# Antibody Fv variants against UNC5B

The target is the ZU5 domain of mouse netrin receptor UNC5B: SSVSGTFGCLGGRLSLPGTGVSLLVPNGAIPQGKFYDLYLHINKAESTLPLSEGSQTVLSPSVTCGPTGLLLCRPVVLTVPHCAEVIAGDWIFQLKTQAHQGHWEEVVTLDEETLNTPCYCQLEAKSCHILLDQLGTYVFMGES

The starting Fv, numbered sequentially along each chain, is: VH: EVTLKESGPALVKPTQTLTLTCTFSGFSFSSIIDGVGWIRQPPGKALEWLANINYRDIKFYNPSLKNRLTISKDTSKNQVVLTMTNMDPVDTATYYCARIRFLFFIVWGQGTMVTVSS VL: DIQMTQSPSSLSASVGDRVTITCLASEDIDLLLAWYQQKPGKAPKLLIYAAKNLQSGVPSRFSGSGSGTDYTLTISSLQPEDFATYYCQQALSPHGTFGGGTKVEIK

This is the structural model for those sequences.
Amino acid sequence: SSVSGTFGCLGGRLSLPGTGVSLLVPNGAIPQGKFYDLYLHINKAESTLPLSEGSQTVLSPSVTCGPTGLLLCRPVVLTVPHCAEVIAGDWIFQLKTQAHQGHWEEVVTLDEETLNTPCYCQLEAKSCHILLDQLGTYVFMGES
Amino acid sequence: EVTLKESGPALVKPTQTLTLTCTFSGFSFSSIIDGVGWIRQPPGKALEWLANINYRDIKFYNPSLKNRLTISKDTSKNQVVLTMTNMDPVDTATYYCARIRFLFFIVWGQGTMVTVSS
Amino acid sequence: DIQMTQSPSSLSASVGDRVTITCLASEDIDLLLAWYQQKPGKAPKLLIYAAKNLQSGVPSRFSGSGSGTDYTLTISSLQPEDFATYYCQQALSPHGTFGGGTKVEIK
């Protein structure tokens, strides 16, 4: 499943119906006079997920919002569902992003997160909202 | 430790231009999520946002005041400067600068009181 | 521009009371809202960001809730140091709009 749309400086929302995945582009995030063709899709292949390390497990779909490399003037908000309540265990959430060469890198661990970290995540019971300064591929991992 | 301090004149005459400097420490501008904003508060009244500037020199101004405001930064001096033209007694207020992170004003300066009178 | 209507404009309460302050946005702001506390003669202090998250060092008696256009700050058991003015602020648009403030006074 995937979706795309064209957005200007007034912003808008790009949603994947029935999935709980969306990208909110706030007013002012896209430069005045520019229009960006944005896309959002869920990566279904297991090869697009980070390898589990020790007690880590995947808690969300892997989601790509793009294209990468676009100039943003304000952060955007990516919303991603998670299944922590339905998988047994107390989880510590880790947001990971896929680097240019395809390697997964940790962005933030949610319980160590502050407004001083490079990325901020607002965790809800069944979803998470990620404030991003750049588009890319993201997934939540859990460690019990 | 993050700190911000406002400096500028305490008294300004009507029609003059106000220049305020925010000197900060404990953080630097590293991405579009980093910025500094200015907010004022007339005595006994609500907070009123004035302007923001971020890492990439992206600037946003209060639309009702945009023709009077200019914001700039000098990252080598850890300073953000607000200029407000054509001051009027209704502009009498405490002026605050504040650190922006992820759209929110996370740390505020003490504020500086500016009185506009003849 | 997004208008923020904060209510009540003032309230009187006793130590130990549960206090609720409401902000109504003129359009859906998608949880991009902050709450600030300001004591007389002092600068504002961030309490809650992104509608629901407590800033470091803020007591757990403070909580934020809401979604869409309707947002609430709750103080579960009011303490003497909580007598202050509280402001909400939307962060969706670049023109940061504050509510009019709610003054919480000792009864």
């Amino acid at each position: 499943s995937s979706v795309s749309g064209t957005f200007g400086c007034l912003g808008g929302r790009l949603s994947l119906p029935g999935t709980g995945v969306s990208l909110l582009v706030p007013n002012g995030a896209i430069p005045q006079g520019k229009f960006y063709d944005l896309y959002l899709h869920i990566n279904k292949a297991e090869s697009t997920l980070p390898l589990s390390e020790g007690s880590q497990t995947v808690l969300s779909p892997s989601v790509t919002c793009g294209p990468t490399g676009l100039l943003l003037c304000r952060p955007v908000v990516l919303t991603v569902p998670h299944c922590a309540e339905v998988i047994a265990g107390d989880w510590i959430f880790q947001l990971k992003t896929q680097a240019h060469q395809g390697h997964w890198e940790e962005v933030v661990t949610l319980d160590e997160e502050t407004l001083n970290t490079p990325c901020y995540c607002q965790l809800e019971a069944k979803s998470c909202h990620i404030l991003l300064d750049q588009l890319g591929t993201y997934v939540f991992m859990g460690e019990s | 430790e993050v700190t911000l301090k406002e400096s500028g004149p305490a008294l300004v005459k009507p029609t003059q231009t106000l220049t305020l400097t925010c000197t900060f420490s404990g953080f630097s501008f590293s991405s579009i999520i980093d910025g500094v904003g200015w907010i004022r508060q007339p005595p006994g009244k609500a907070l009123e946002w004035l302007a923001n500037i971020n890492y990439r020199d992206i600037k946003f101004y209060n639309p009702s005041l945009k023709n009077r405001l200019t914001i700039s930064k000098d990252t080598s001096k850890n300073q953000v400067v607000l200029t407000m033209t054509n001051m009027d007694p209704v502009d009498t207020a405490t002026y605050y600068c504040a650190r922006i992170r992820f759209l929110f004003f996370i740390v505020w300066g003490q504020g500086t009181m500016v009185t506009v009178s003849s | 521009d997004i208008q923020m209507t904060q209510s009540p404009s003032s309230l009187s309460a006793s130590v130990g009371d549960r206090v609720t302050i409401t902000c109504l946005a003129s359009e859906d702001i998608d949880l991009l809202l902050a709450w600030y506390q300001q004591k007389p003669g002092k600068a504002p202090k961030l309490l809650i960001y992104a509608a629901k998250n407590l800033q470091s060092g803020v007591p757990s008696r403070f909580s934020g809730s809401g979604s869409g256009t309707d947002y609430t700050l709750t103080i579960s058991s009011l303490q003497p140091e909580d007598f202050a003015t509280y402001y909400c602020q939307q962060a969706l648009s670049p023109h940061g709009t504050f509510g009019g403030g709610t003054k919480v006074e000792i009864k």

Every structure and binding outcome here is computed, not measured.

## Trial 1: heavy-chain F102T, light-chain K52R

Computed binding stays level with the starting design, which remains the template. The small threonine keeps target Y120 and L131 but no longer reaches L115 or C119. Light-chain R52 preserves the lysine's salt bridge to target E124.

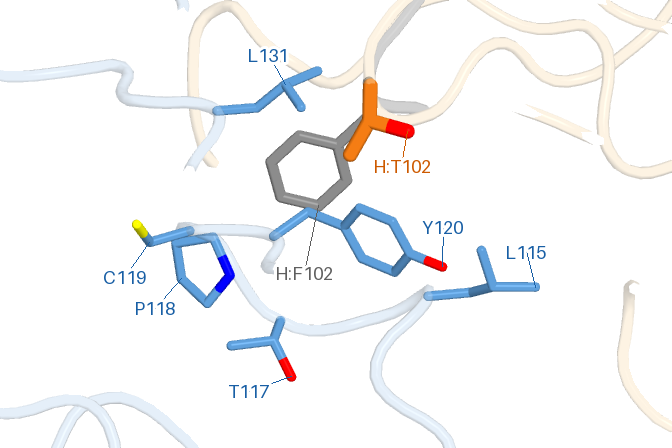
Heavy-chain F102T near target Y120 and L131, with the old side chain gray, the new one orange and target residues blue. Throughout, dashed lines are the polar contacts of just the one model drawn; the text counts only contacts that most of the models share.

## Trial 2: heavy-chain I58T/F104W, light-chain L31I/A91S

This variant comes out ahead in the prediction and becomes the template. Heavy-chain F104 has no steady contact, whereas the larger tryptophan lies against target L115, Y120 and L131. The other positions keep their partners, target C73, H129 and R74 respectively. Added hydrophobic burial is a plausible cause, though no change is isolated.

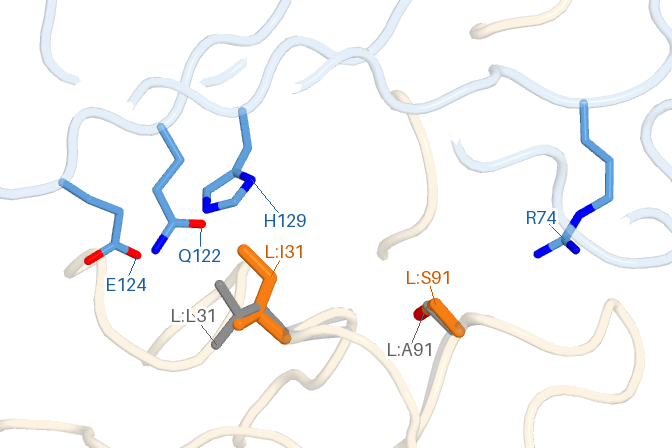
Light-chain L31I/A91S with target R74 and H129.

## Trial 3: light-chain A50H/P94L

Computed binding goes up, and both changes enter the template. Histidine keeps alanine's contacts, adds hydrogen bonds to target Y120 and Q122, and reaches H129. Leucine touches target N27 and R74 as proline does, while neighbouring light-chain L92 gains a backbone hydrogen bond with target N27. Removing proline may let this loop settle, but either change could be responsible.

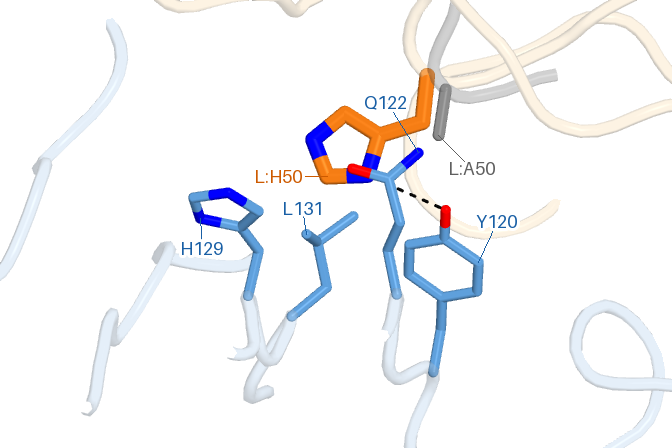
Light-chain A50H with target Y120, Q122 and H129.

## Trial 4: heavy-chain N54Y/L103F, light-chain N53S/L94A

The predicted effect is neutral, so the template stands. Heavy-chain F103 extends leucine's footprint on target P75 and L131 to P26, R74 and V77, but heavy-chain Y54 loses the hydrogen bond to the target C73 backbone. These effects may cancel. Light-chain S53 still bonds to target Y120 and Q122, and light-chain A94 makes a backbone hydrogen bond to target N27.

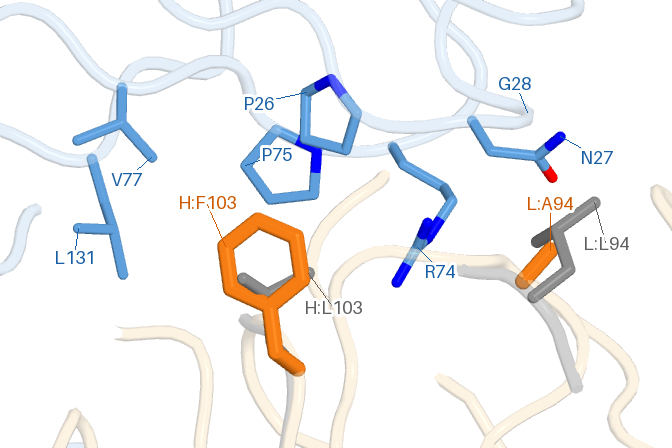
Heavy-chain L103F and light-chain L94A with target P26, N27, R74 and P75.

## Trial 5: heavy-chain I32P/I33A/L103F, light-chain N53T

The prediction hardly moves, and nothing carries forward. Proline keeps target L72 and D133 but gives up C73, R74 and P75, perhaps offsetting the broader packing of heavy-chain F103. Heavy-chain position 33 is marginal with either residue. Light-chain T53 retains asparagine's hydrogen bonds.

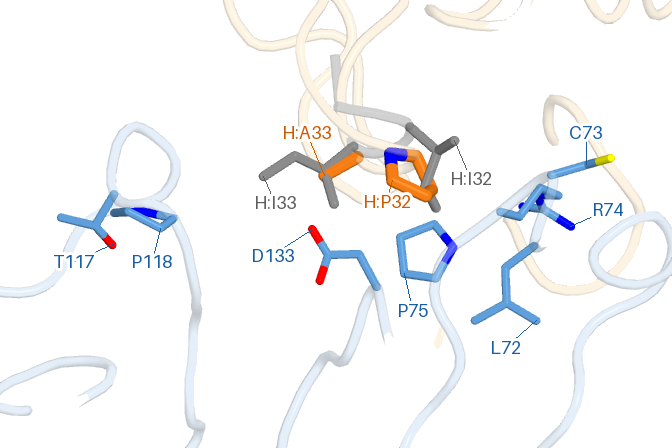
Heavy-chain I32P/I33A with target L72, P75 and D133.

## Trial 6: heavy-chain T58F, light-chain Y49L/K52L/L92M

These changes are predicted to destabilize the complex and are dropped. On the light chain, L49 loses tyrosine's hydrogen bond to target T114, L52 cannot form the salt bridge to target E124, and M92 lets go of target P26 and R74. Heavy-chain F58 adds packing on target P31 and L71, apparently too little to compensate.

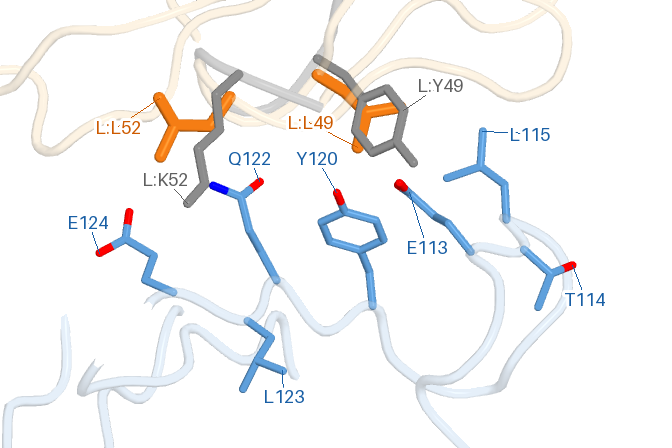
Light-chain Y49L/K52L with target T114, Y120 and E124.

## Trial 7: heavy-chain W104F, light-chain D30S/H50A/L94A

Computed binding goes down, leaving the template in place. Serine loses the salt bridge to target R13, although light-chain D28 picks one up. Heavy-chain F104 only grazes the patch that tryptophan covers, light-chain A50 lacks histidine's side-chain hydrogen bonds, and light-chain A94 leaves target N27. Any of these losses could contribute.

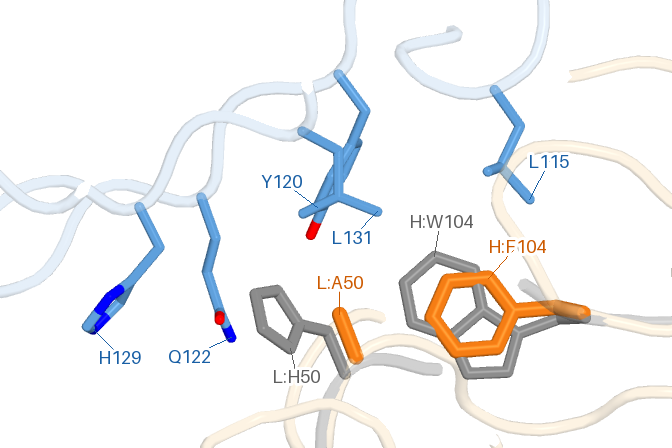
Light-chain H50A and heavy-chain W104F with target L115, Y120 and Q122.

## Trial 8: heavy-chain L103F/W104F, light-chain H50A/L94A

The variant ties with the template in the prediction and is not kept. Heavy-chain F104 and light-chain A50 again shed contacts around target Y120. Unlike in trial 7, however, light-chain D30 remains and heavy-chain F103 reaches target P26 and R74. The aspartate, the added ring or both probably explain the difference.

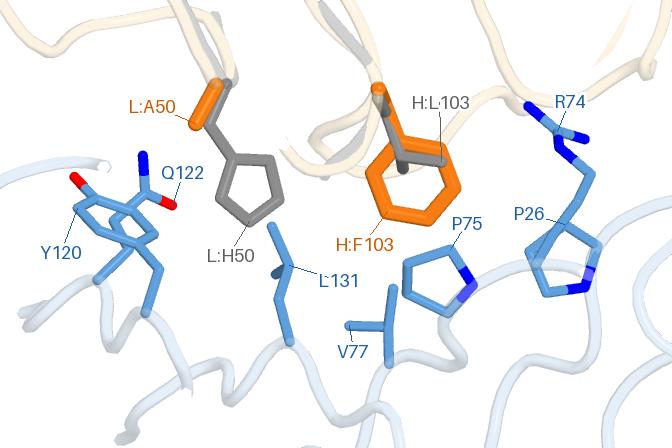
Heavy-chain L103F and light-chain H50A with target P26, P75 and Q122.

## Trial 9: heavy-chain R56Y, light-chain L32V/N53Y/L94W

This design is expected to be a weaker binder and is set aside. Light-chain Y53 trades hydrogen bonds to target Y120 and Q122 for one to E124, and light-chain H50 loosens on target Q122, suggesting that tyrosine is too bulky here. Heavy-chain Y56 and light-chain V32 only brush target L71 and L24, respectively. Light-chain W94 gains contacts at target N27 and G28 without rescuing the set.

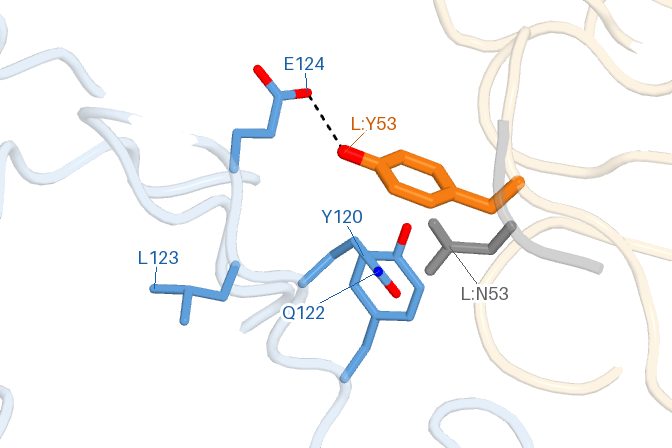
Light-chain N53Y with target Y120, Q122 and E124.

## Trial 10: heavy-chain S31Y/R99N/L103V, light-chain H50N

The predicted effect is negative, and the template holds. Light-chain N50 keeps only the backbone bond to target Q122, while the shorter heavy-chain V103 misses target L131. Heavy-chain Y31 reaches target L71, but nearby heavy-chain I32 and N54 lose contacts along the target's C73–P75 loop. Heavy-chain N99 gives up only a faint contact, so a looser fit along that loop seems a likelier cost.

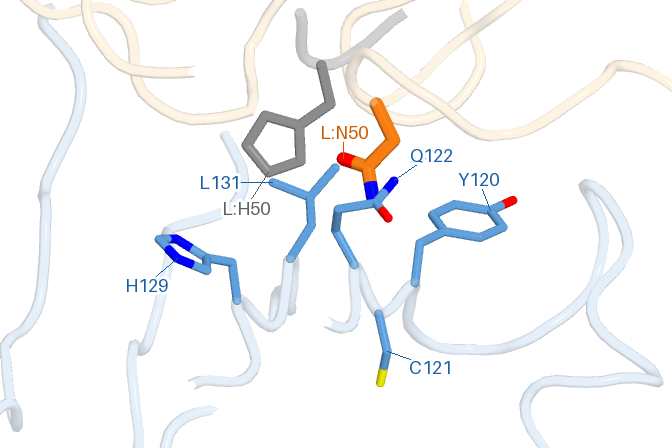
Light-chain H50N with target Y120, Q122 and H129.

## Trial 11: heavy-chain L103F, light-chain L94A

Computed binding is essentially unchanged, and neither change is adopted. Phenylalanine again adds target P26, R74 and V77, and alanine bonds to target N27 through its backbone. Meanwhile, heavy-chain W104 stops packing on target Y120 and light-chain H50 loses its hydrogen bond to it, which may offset the gain.

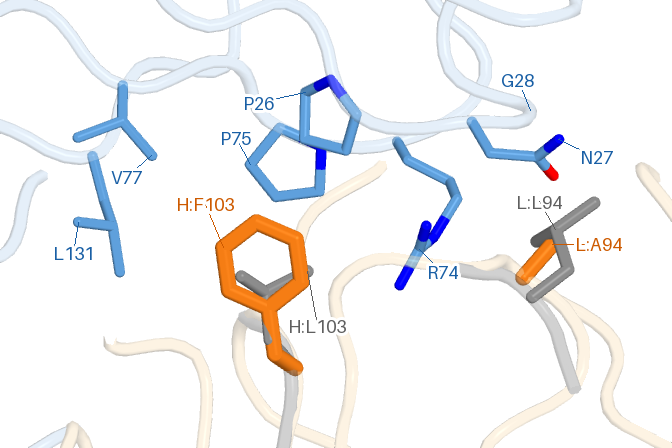
Heavy-chain L103F and light-chain L94A with target N27, R74, V77 and L131.

## Trial 12: heavy-chain I100A, light-chain H50A

The pair makes little predicted difference, so the template stays. Heavy-chain position 100 has no steady contact either way. Light-chain A50 loses histidine's side-chain bonds but keeps its backbone bond to target Q122. Histidine thus looks dispensable, hinting that light-chain P94L matters more in trial 3.

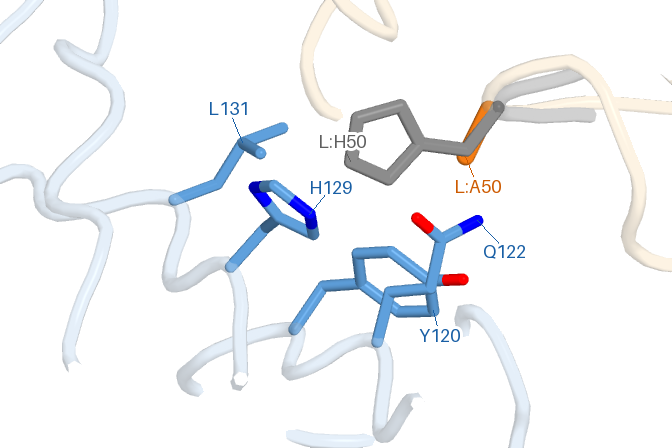
Light-chain H50A with target Y120, Q122 and H129.

## Trial 13: heavy-chain R56L/R101H/L103E, light-chain L94Q

Computed binding drops sharply, and the set is discarded. Heavy-chain R101 bonds to the target backbone at L115, N116 and T117; histidine keeps only L115 among these, though it adds Y120. Heavy-chain E103 forms a salt bridge with target R74 but leaves L131, and burying charge in this largely hydrophobic site is probably costly. Light-chain Q94 swaps packing for a hydrogen bond to target N27, while heavy-chain L56 stays on target L71.

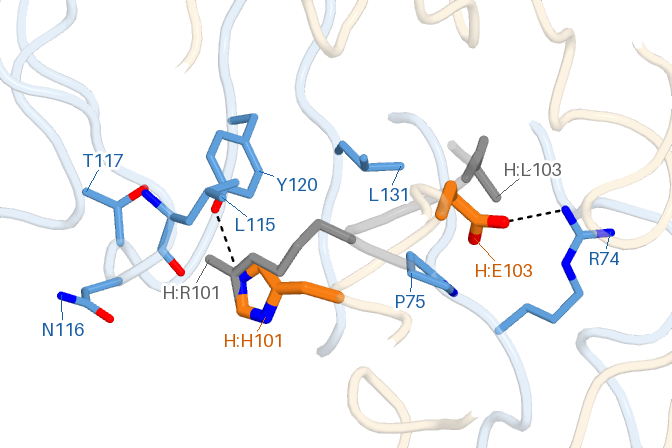
Heavy-chain R101H/L103E with target R74, L115, N116 and T117.

## Trial 14: heavy-chain L103F, light-chain H50A/N53T/G96L

This combination comes out slightly ahead in the prediction and becomes the template. Heavy-chain F103 spreads onto target P26, R74 and V77, and light-chain T53 adds target E113 to its hydrogen-bond partners. Light-chain A50 keeps just its backbone bond, and light-chain L96 skims target R74. Only G96L is absent from earlier neutral variants, but its faint contact does not explain the gain.

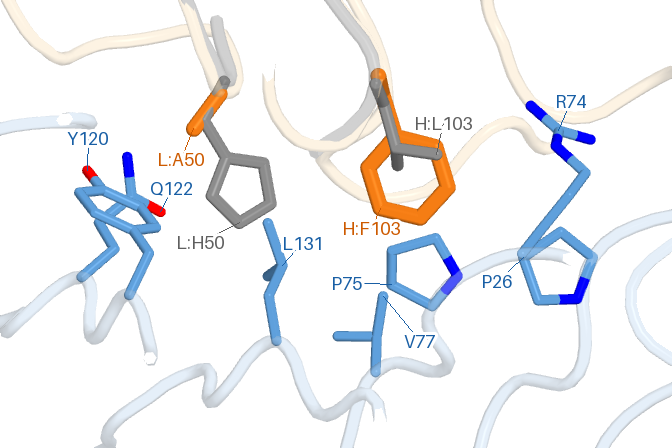
Heavy-chain L103F and light-chain H50A with target P26, V77, Q122 and L131.

## Trial 15: heavy-chain R101K/F102V, light-chain D30F/L32F

The variant falls behind the new template in the prediction and is dropped. Lysine loses arginine's bonds to the target backbone, and valine no longer reaches target P75, C119 or Y120. Both light-chain phenylalanines gain target V77, but the salt bridge to target R13 disappears. The extra packing appears insufficient to cover these losses.

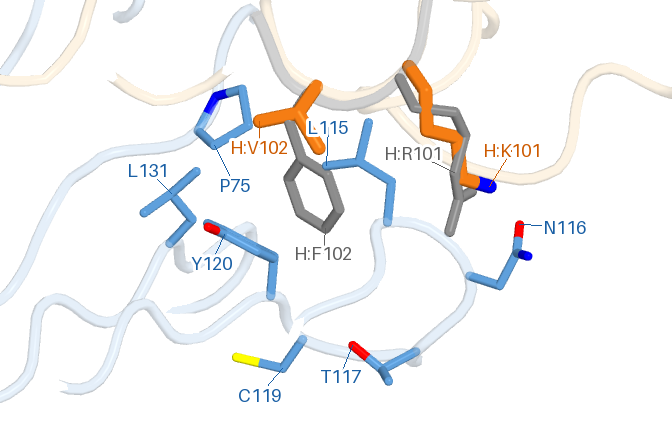
Heavy-chain R101K/F102V with target L115, T117, C119 and Y120.

## Trial 16: heavy-chain I33A/R56H/I106T, light-chain L94A

Predicted binding holds steady, as does the template. Heavy-chain A33 leaves target D133, heavy-chain H56 still rests on target L71, and heavy-chain position 106 remains peripheral. Light-chain A94 keeps backbone hydrogen bonding to target N27, suggesting that a large side chain is unnecessary there.

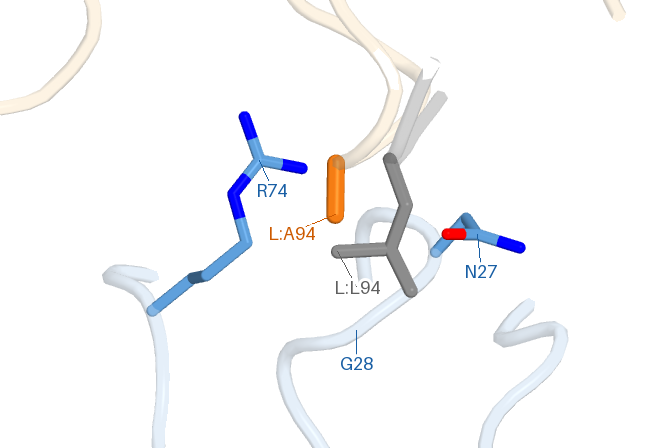
Light-chain L94A with target N27, G28 and R74.

## Trial 17: heavy-chain R99F/R101K/F102L/F103M

The predicted effect is strongly negative, and none of the changes is kept. Leucine loses target L115, Y120 and L131, and methionine loses target R74 and V77. Lysine retains the bonds to the target backbone this time, pointing toward the missing rings as a cause. However, heavy-chain F102T is tolerated in trial 1, and bulky heavy-chain F99, which scarcely meets target L115, could also disturb the loop.

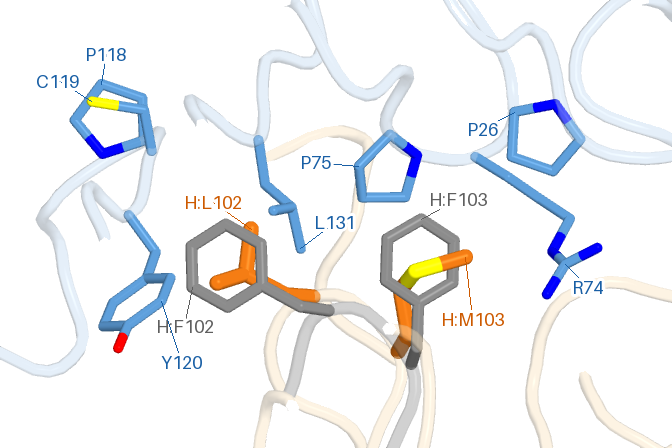
Heavy-chain F102L/F103M with target R74, P75, Y120 and L131.

## The resulting design

The best design is that of trial 14, with computed binding far above the start. It carries heavy-chain I58T/L103F/F104W and light-chain L31I/N53T/A91S/P94L/G96L, and its interface is confidently predicted.

Its sequence is: VH: EVTLKESGPALVKPTQTLTLTCTFSGFSFSSIIDGVGWIRQPPGKALEWLANINYRDTKFYNPSLKNRLTISKDTSKNQVVLTMTNMDPVDTATYYCARIRFFWFIVWGQGTMVTVSS VL: DIQMTQSPSSLSASVGDRVTITCLASEDIDILLAWYQQKPGKAPKLLIYAAKTLQSGVPSRFSGSGSGTDYTLTISSLQPEDFATYYCQQSLSLHLTFGGGTKVEIK

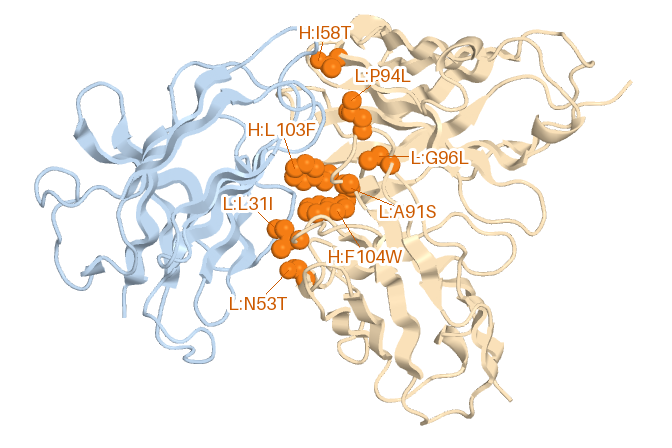
The final complex, with the target pale blue, the binder pale orange and side chains that differ from the start as orange spheres.

## What this target wants from a binder

The predictions favor an aromatic CDR-H3, with heavy-chain F102, F103 and W104 covering the hydrophobic surface around target P75, L115, Y120 and L131, although no single ring proves essential. Beside them, heavy-chain R101 bonds to the target backbone at L115 and T117, while heavy-chain I32 and N54 hold the target's C73–P75 loop.

On the light chain, they favor complementary charges, with D30 facing target R13 and K52 facing target E124. A small polar residue at light-chain position 53 suits target Y120 and Q122. Light-chain positions 91, 92 and 94 offer backbone hydrogen bonds to target R74 and N27. Leucine or alanine serves at light-chain position 94, and histidine or alanine at 50.

The predictions disfavor variants that put glutamate or valine at heavy-chain position 103, replace heavy-chain R99 or R101, remove either light-chain charge, or put tyrosine at light-chain position 53. Each of these is tested only alongside other changes, so its individual cost remains an inference.